# Substitutions in a minibinder against a bacterial uracil-DNA glycosylase-like protein

Target sequence: MNIRTELENTVGVQPRIQLNDVDLNPAHIRAILINEVVPADPHQDFYGSREADYLTTTFALFREAGLPVTTIQDLLDAGIYITNAVKIPKTESTVENSAIDVSLPYLKKELSLFPQLKAILLMGDVAKKAFNKITKQTIKKNIVPAISTYKLRNSELYYGDIRVFPSYIMTGKNILIEKSKFAMAAEDIQQMLKLIQD

Starting binder sequence: MPEPTLEELARRYKAFKRALEAALDTGDEDLLSPFSDEEELRLDKFSDRYVAAGDEPLFEFMASISDDEVDAILQ

Here is the predicted structure of the unmutated complex.
Amino acid sequence: MNIRTELENTVGVQPRIQLNDVDLNPAHIRAILINEVVPADPHQDFYGSREADYLTTTFALFREAGLPVTTIQDLLDAGIYITNAVKIPKTESTVENSAIDVSLPYLKKELSLFPQLKAILLMGDVAKKAFNKITKQTIKKNIVPAISTYKLRNSELYYGDIRVFPSYIMTGKNILIEKSKFAMAAEDIQQMLKLIQD
Amino acid sequence: MPEPTLEELARRYKAFKRALEAALDTGDEDLLSPFSDEEELRLDKFSDRYVAAGDEPLFEFMASISDDEVDAILQ
């Protein structure tokens, strides 16, 4: 399955919507990581260039969590699909809720593709908001409460049988100097890996 | 935004980071008690935006956000 092709065929084609051009087997995916927003340059996204900006710090966190990754294919082989909640690049004129709403049908479809899904990890506030908008539509309630991520991480949150891991932004180089956030984000990935490996 | 306000935001954010690190190291969540739940949430969201800004220095990032956003964090 190619994800971009599947989403275009089932949701539709729209200008400015950036979708993941990636081939995978949906039956092999056990976890979804949801990042905040697509980068302005698609080559810097997770499935862009081998040296994409989004991969640099994300791979450092996965290695700290105990998964020796060097390519995005290594994550897919481990059963991990990464995507962005907002599918339109941020600009000075971007209204966050409108960008989430335009993107939401694509994100909602992505969450439905994987019959073996065990975990969803939310990388920052925009991912938490987008996820709650989806759960509000499907089960009429928000899953992620409006409290700090430090406190959220102490909770075992579920969407049906799927474990939800509320976590931090991982795609910006400032995570490398935010020592406590780096450690917590790596721990959240480690707990997710334990869940999906079993 | 006036420089004294940006200096106050930087001081508040750095204090939050120290308290958070101490709470993690000791397991004592009471070390975060100087911060209300609303302050923790606002500083948590600010921190995510700062990380998402890439390698932009903290003071430069704070100067790039709107005065209304700064005032909301410092509330």

The target was a bacterial uracil-DNA glycosylase-like domain-containing protein. The site comprised its Ala146–Lys151 segment, the region around Asp125, and a stretch from Ile169 to Met184. The 75-residue helical binder set leucines against target Tyr150 and Met184, while its third helix presented acidic side chains to target Ser148, Thr149, Lys151 and Lys181.

None of these binders was made or assayed; all structures and outcomes were computed.

## 1. p.Asp44Asn

The p.Asp44Asn mutant was predicted to bind worse than the starting design, which was retained. Binder Asp44, in helix 3, had hydrogen-bonded to both the side chain and backbone of target Thr149. Asparagine kept the side-chain bond but lost the backbone bond and the packing against Thr149. A carboxylate accepts hydrogen bonds at both oxygens, which probably suited this site better than an amide.

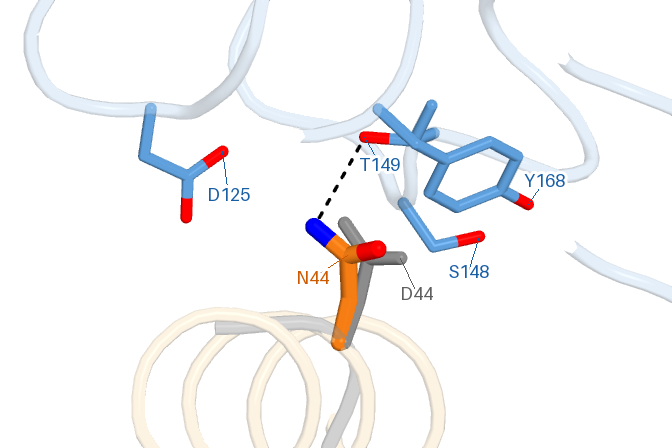
Binder p.Asp44Asn, with the old side chain in gray, the new one in orange, and target Asp125, Ser148, Thr149 and Tyr168 in blue. Each close-up shows one of several predicted models, with close polar atoms joined by dashes; the text goes by what most predictions agree on, which may be fewer bonds.

## 2. p.Glu21Asp

There was reason to expect that p.Glu21Asp made binding stronger than in the starting design. In helix 1, binder Glu21 had only grazed target Ser180, whereas aspartate hydrogen-bonded to it. The shorter side chain apparently placed its carboxylate better, although a salt bridge between binder Asp48 and target Lys181 was lost. This mutant became the best design so far.

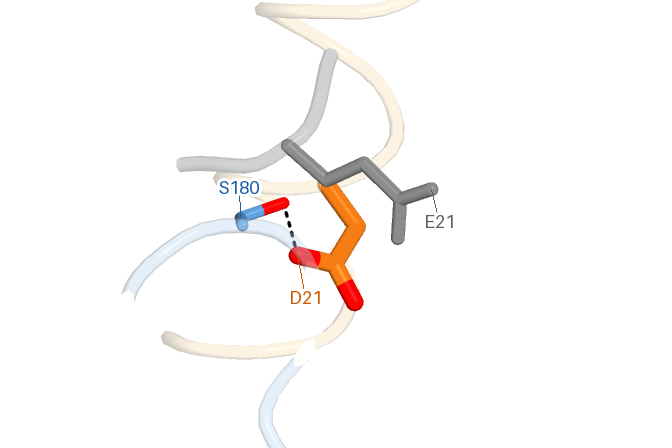
Binder p.Glu21Asp beside target Ser180.

## 3. p.Asp21Ala + p.Glu29Asp

After p.Asp21Ala + p.Glu29Asp, the binder showed a large loss in predicted affinity relative to the best design so far, and the pair was dropped. No reliable bound arrangement emerged. Alanine could not have kept the hydrogen bond to target Ser180, and shortening binder Glu29 may have ended its marginal contact with target Tyr150, but the two effects could not be separated.

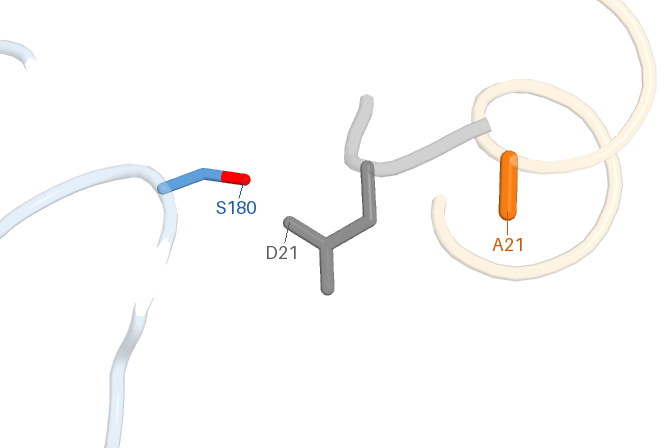
Binder p.Asp21Ala, superimposed on the earlier design's pose, near target Ser180.

## 4. p.Asp37Trp

The p.Asp37Trp substitution greatly weakened modelled binding and was not kept. Binder Asp37, in helix 3, had formed a salt bridge with target Lys151. The mutant could not be placed on the target with confidence, plausibly because a bulky, neutral indole had replaced the lysine's charge partner.

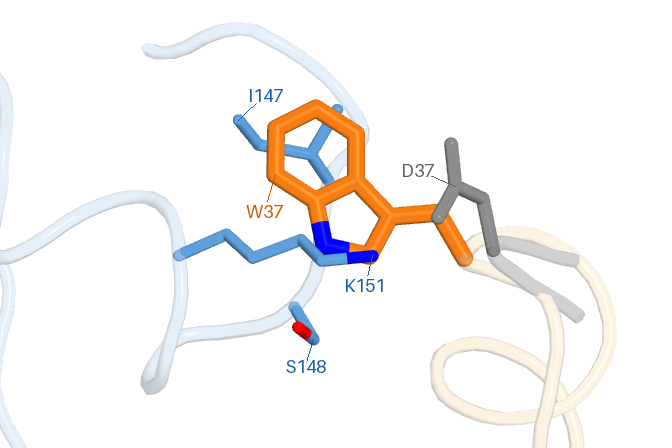
Binder p.Asp37Trp, overlaid on the earlier design's pose, with target Ile147, Ser148 and Lys151.

## 5. p.Leu32Met

In predicted binding, p.Leu32Met made the binder far inferior to the best design so far, so leucine stayed. Binder Leu32, in helix 2, had rested against target Tyr150, and the mutant's binding geometry was uncertain. Methionine is also hydrophobic, but longer and more flexible, suggesting that shape mattered beside this aromatic ring.

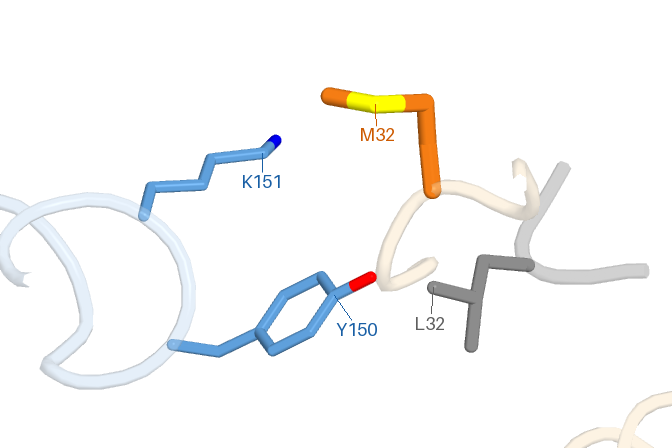
Binder p.Leu32Met, superimposed on the earlier design's pose, with target Tyr150 and Lys151.

## 6. p.Leu41His

The p.Leu41His mutant was predicted to bind about as well as the best design so far and was not adopted. Like leucine, histidine at this helix 3 position lay against target Ala146 and Ile147. Its ring seemed to cover the loop adequately despite being more polar.

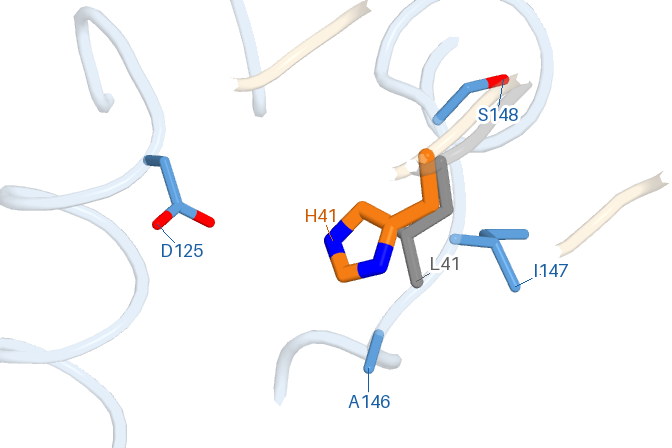
Binder p.Leu41His with target Asp125, Ala146, Ile147 and Ser148.

## 7. p.Lys45Arg + p.Phe59Leu

The pair p.Lys45Arg + p.Phe59Leu was expected to make binding stronger, and this mutant became the best design so far. Binder Lys45, in helix 3, had leaned on target Asp125; arginine preserved that contact and added a salt bridge. Binder Arg49 also reached Asp125. In helix 4, Leu59 touched target Asn174 as phenylalanine had. The guanidinium–carboxylate pairing offered a plausible explanation, but neither substitution was examined alone.

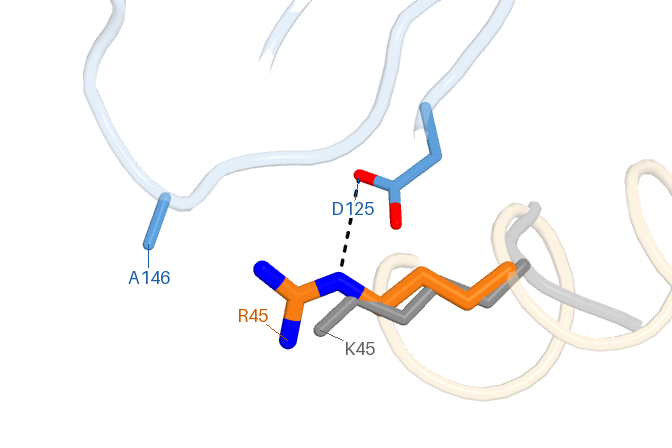
Binder p.Lys45Arg with target Asp125 and Ala146.

## 8. p.Glu40Asn

After p.Glu40Asn, computed affinity was roughly level with that of the best design so far, which remained in place. Binder Glu40, in helix 3, had made a hydrogen bond to target Ser148 and a salt bridge to target Lys151, while asparagine merely brushed both. Either those bonds contributed little, or a salt bridge gained between binder Lys17 and target Glu178 may have compensated.

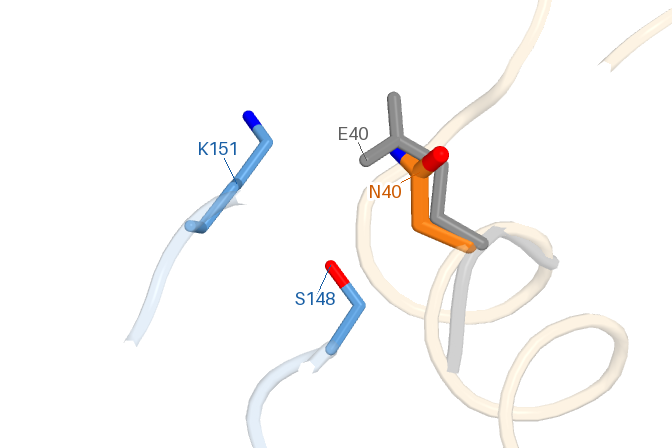
Binder p.Glu40Asn with target Ser148 and Lys151.

## 9. p.Asp21Pro + p.Glu29Asp

Together, p.Asp21Pro + p.Glu29Asp sharply weakened predicted binding and were discarded. Binder Pro21 lost the hydrogen bond to target Ser180. In helix 2, Asp29 lost the packing and hydrogen bond that Glu29 by then made with target Tyr150. The binder also shifted on the target. Proline may have distorted helix 1, but because mutant 3 also carried p.Glu29Asp, neither loss could be assigned to position 21 alone.

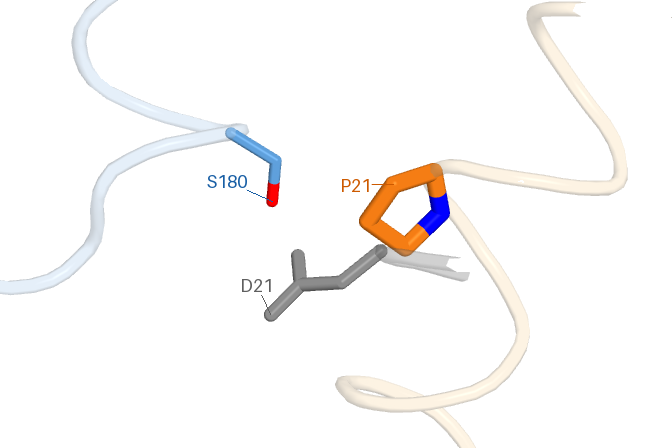
Binder p.Asp21Pro beside target Ser180.

## 10. p.Leu41Met

In modelled binding, p.Leu41Met left the binder far inferior to the best design so far and was not retained. Methionine still met target Ala146 and Ile147 and additionally reached Ser148. However, binder Asp44 lost its packing against target Thr149, as did binder Arg49 against target Asp125. The longer side chain may have unsettled these neighbouring contacts.

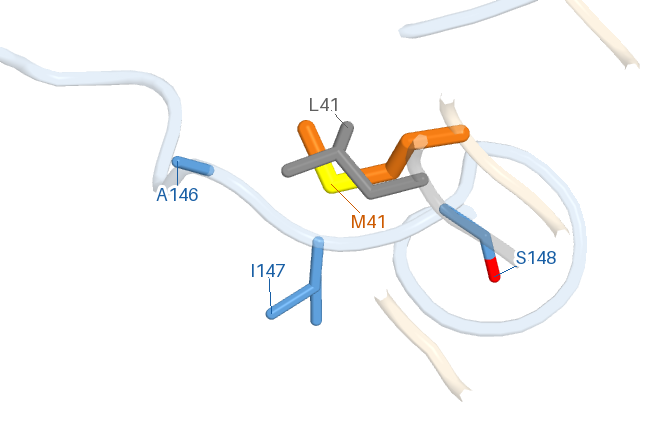
Binder p.Leu41Met with target Ala146, Ile147 and Ser148.

## 11. p.Asp44Met

The p.Asp44Met mutant was predicted to bind far worse than the best design so far and was set aside. It gave no dependable model of the complex. Methionine could not have reproduced the hydrogen bonds from binder Asp44 to target Thr149. Together with the milder loss for asparagine, this suggested a preference for a short carboxylate.

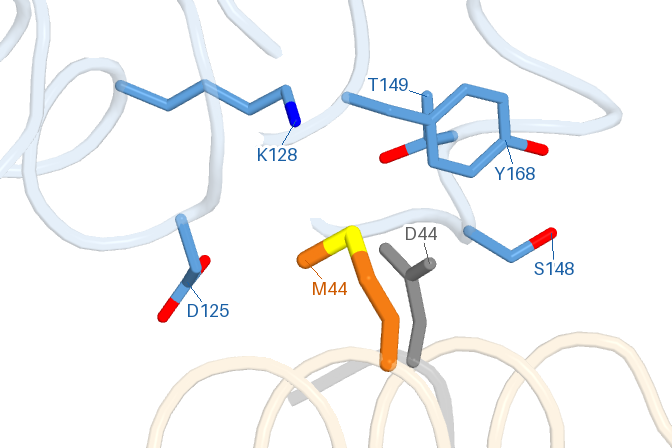
Binder p.Asp44Met, overlaid on the earlier design's pose, with target Asp125, Lys128, Ser148, Thr149 and Tyr168.

## 12. p.Val51Ile

There was reason to expect stronger binding with p.Val51Ile, which was carried forward in the best design so far. Binder Val51, at the end of helix 3, had hydrogen-bonded through its backbone to target Asn174. Isoleucine made only glancing contact with target Asn174 and Glu178, so the contacts did not explain the gain.

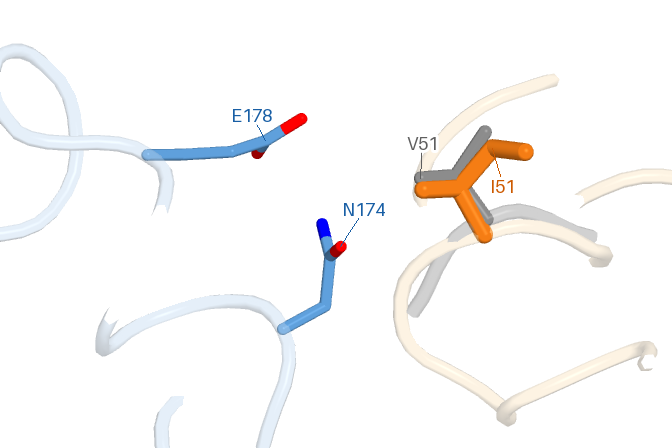
Binder p.Val51Ile with target Asn174 and Glu178.

## 13. p.Leu41Ser

After p.Leu41Ser, predicted affinity fell far below that of the best design so far, and leucine was kept. Serine touched target Ile147 but no longer Ala146, and the salt bridge from binder Arg45 to target Asp125 disappeared. This small side chain probably covered too little of the loop.

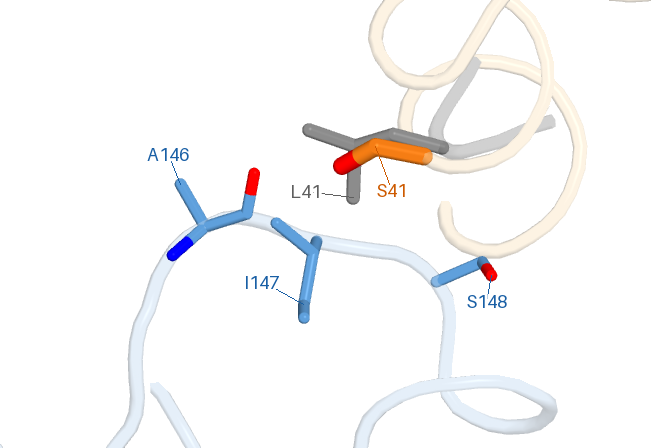
Binder p.Leu41Ser with target Ala146, Ile147 and Ser148.

## 14. p.Leu41Ile

The p.Leu41Ile substitution greatly weakened computed binding and was dropped. Isoleucine likewise retained contact with target Ile147 but not Ala146, and binder Asp44 lost its packing against target Thr149. Since isoleucine and leucine are isomers, branching closer to the backbone was a likelier cause than size.

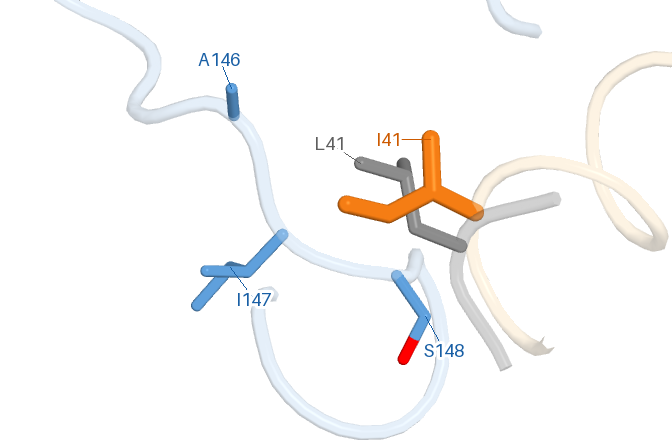
Binder p.Leu41Ile with target Ala146, Ile147 and Ser148.

## 15. p.Leu58Val

In predicted binding, p.Leu58Val left the binder about on par with the best design so far and was not adopted. Neither side chain at this helix 4 position made a persistent contact with the target, consistent with the lack of effect.

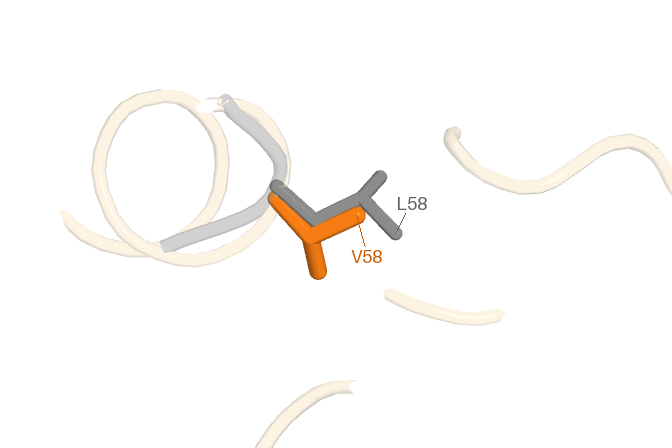
Binder p.Leu58Val, with no target residue near enough to be drawn.

## Final design and target preferences

The best design overall was mutant 12, carrying p.Glu21Asp + p.Lys45Arg + p.Val51Ile + p.Phe59Leu. It was predicted to bind far better than the starting design, with a confidently modelled interface.

Final binder sequence: MPEPTLEELARRYKAFKRALDAALDTGDEDLLSPFSDEEELRLDRFSDRYIAAGDEPLLEFMASISDDEVDAILQ

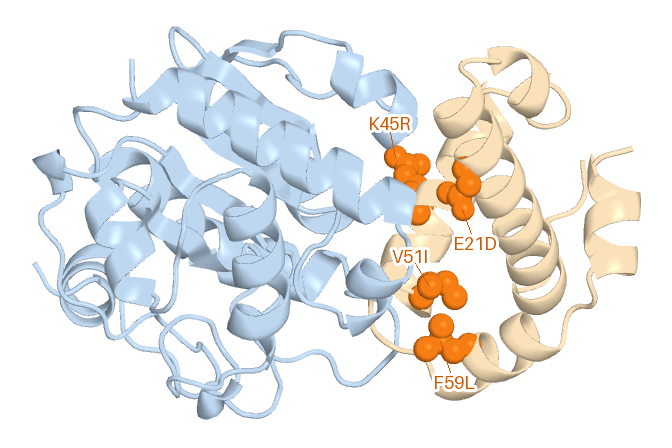
The final complex, with the target in pale blue, the binder in pale orange, and side chains that differ from the start as orange spheres.

The predictions favored short acidic side chains on the binder: Asp44 at target Thr149, Asp37 at target Lys151 and Asp21 at target Ser180. They also favored binder Arg45 opposite target Asp125, assessed only together with Leu59, and binder Ile51, for no evident structural reason. Binder positions 40 and 58 tolerated the substitutions tried.

For packing, the predictions favored binder Leu32 against target Tyr150, and Leu41 across target Ala146 and Ile147. Position 41 appeared to need a side chain that covered both residues without disturbing nearby contacts, which histidine also managed in an earlier background. The changes to avoid were methionine at 32; methionine, isoleucine or serine at 41; tryptophan at 37; loss of the carboxylate at 44; and alanine or proline at 21 combined with aspartate at 29.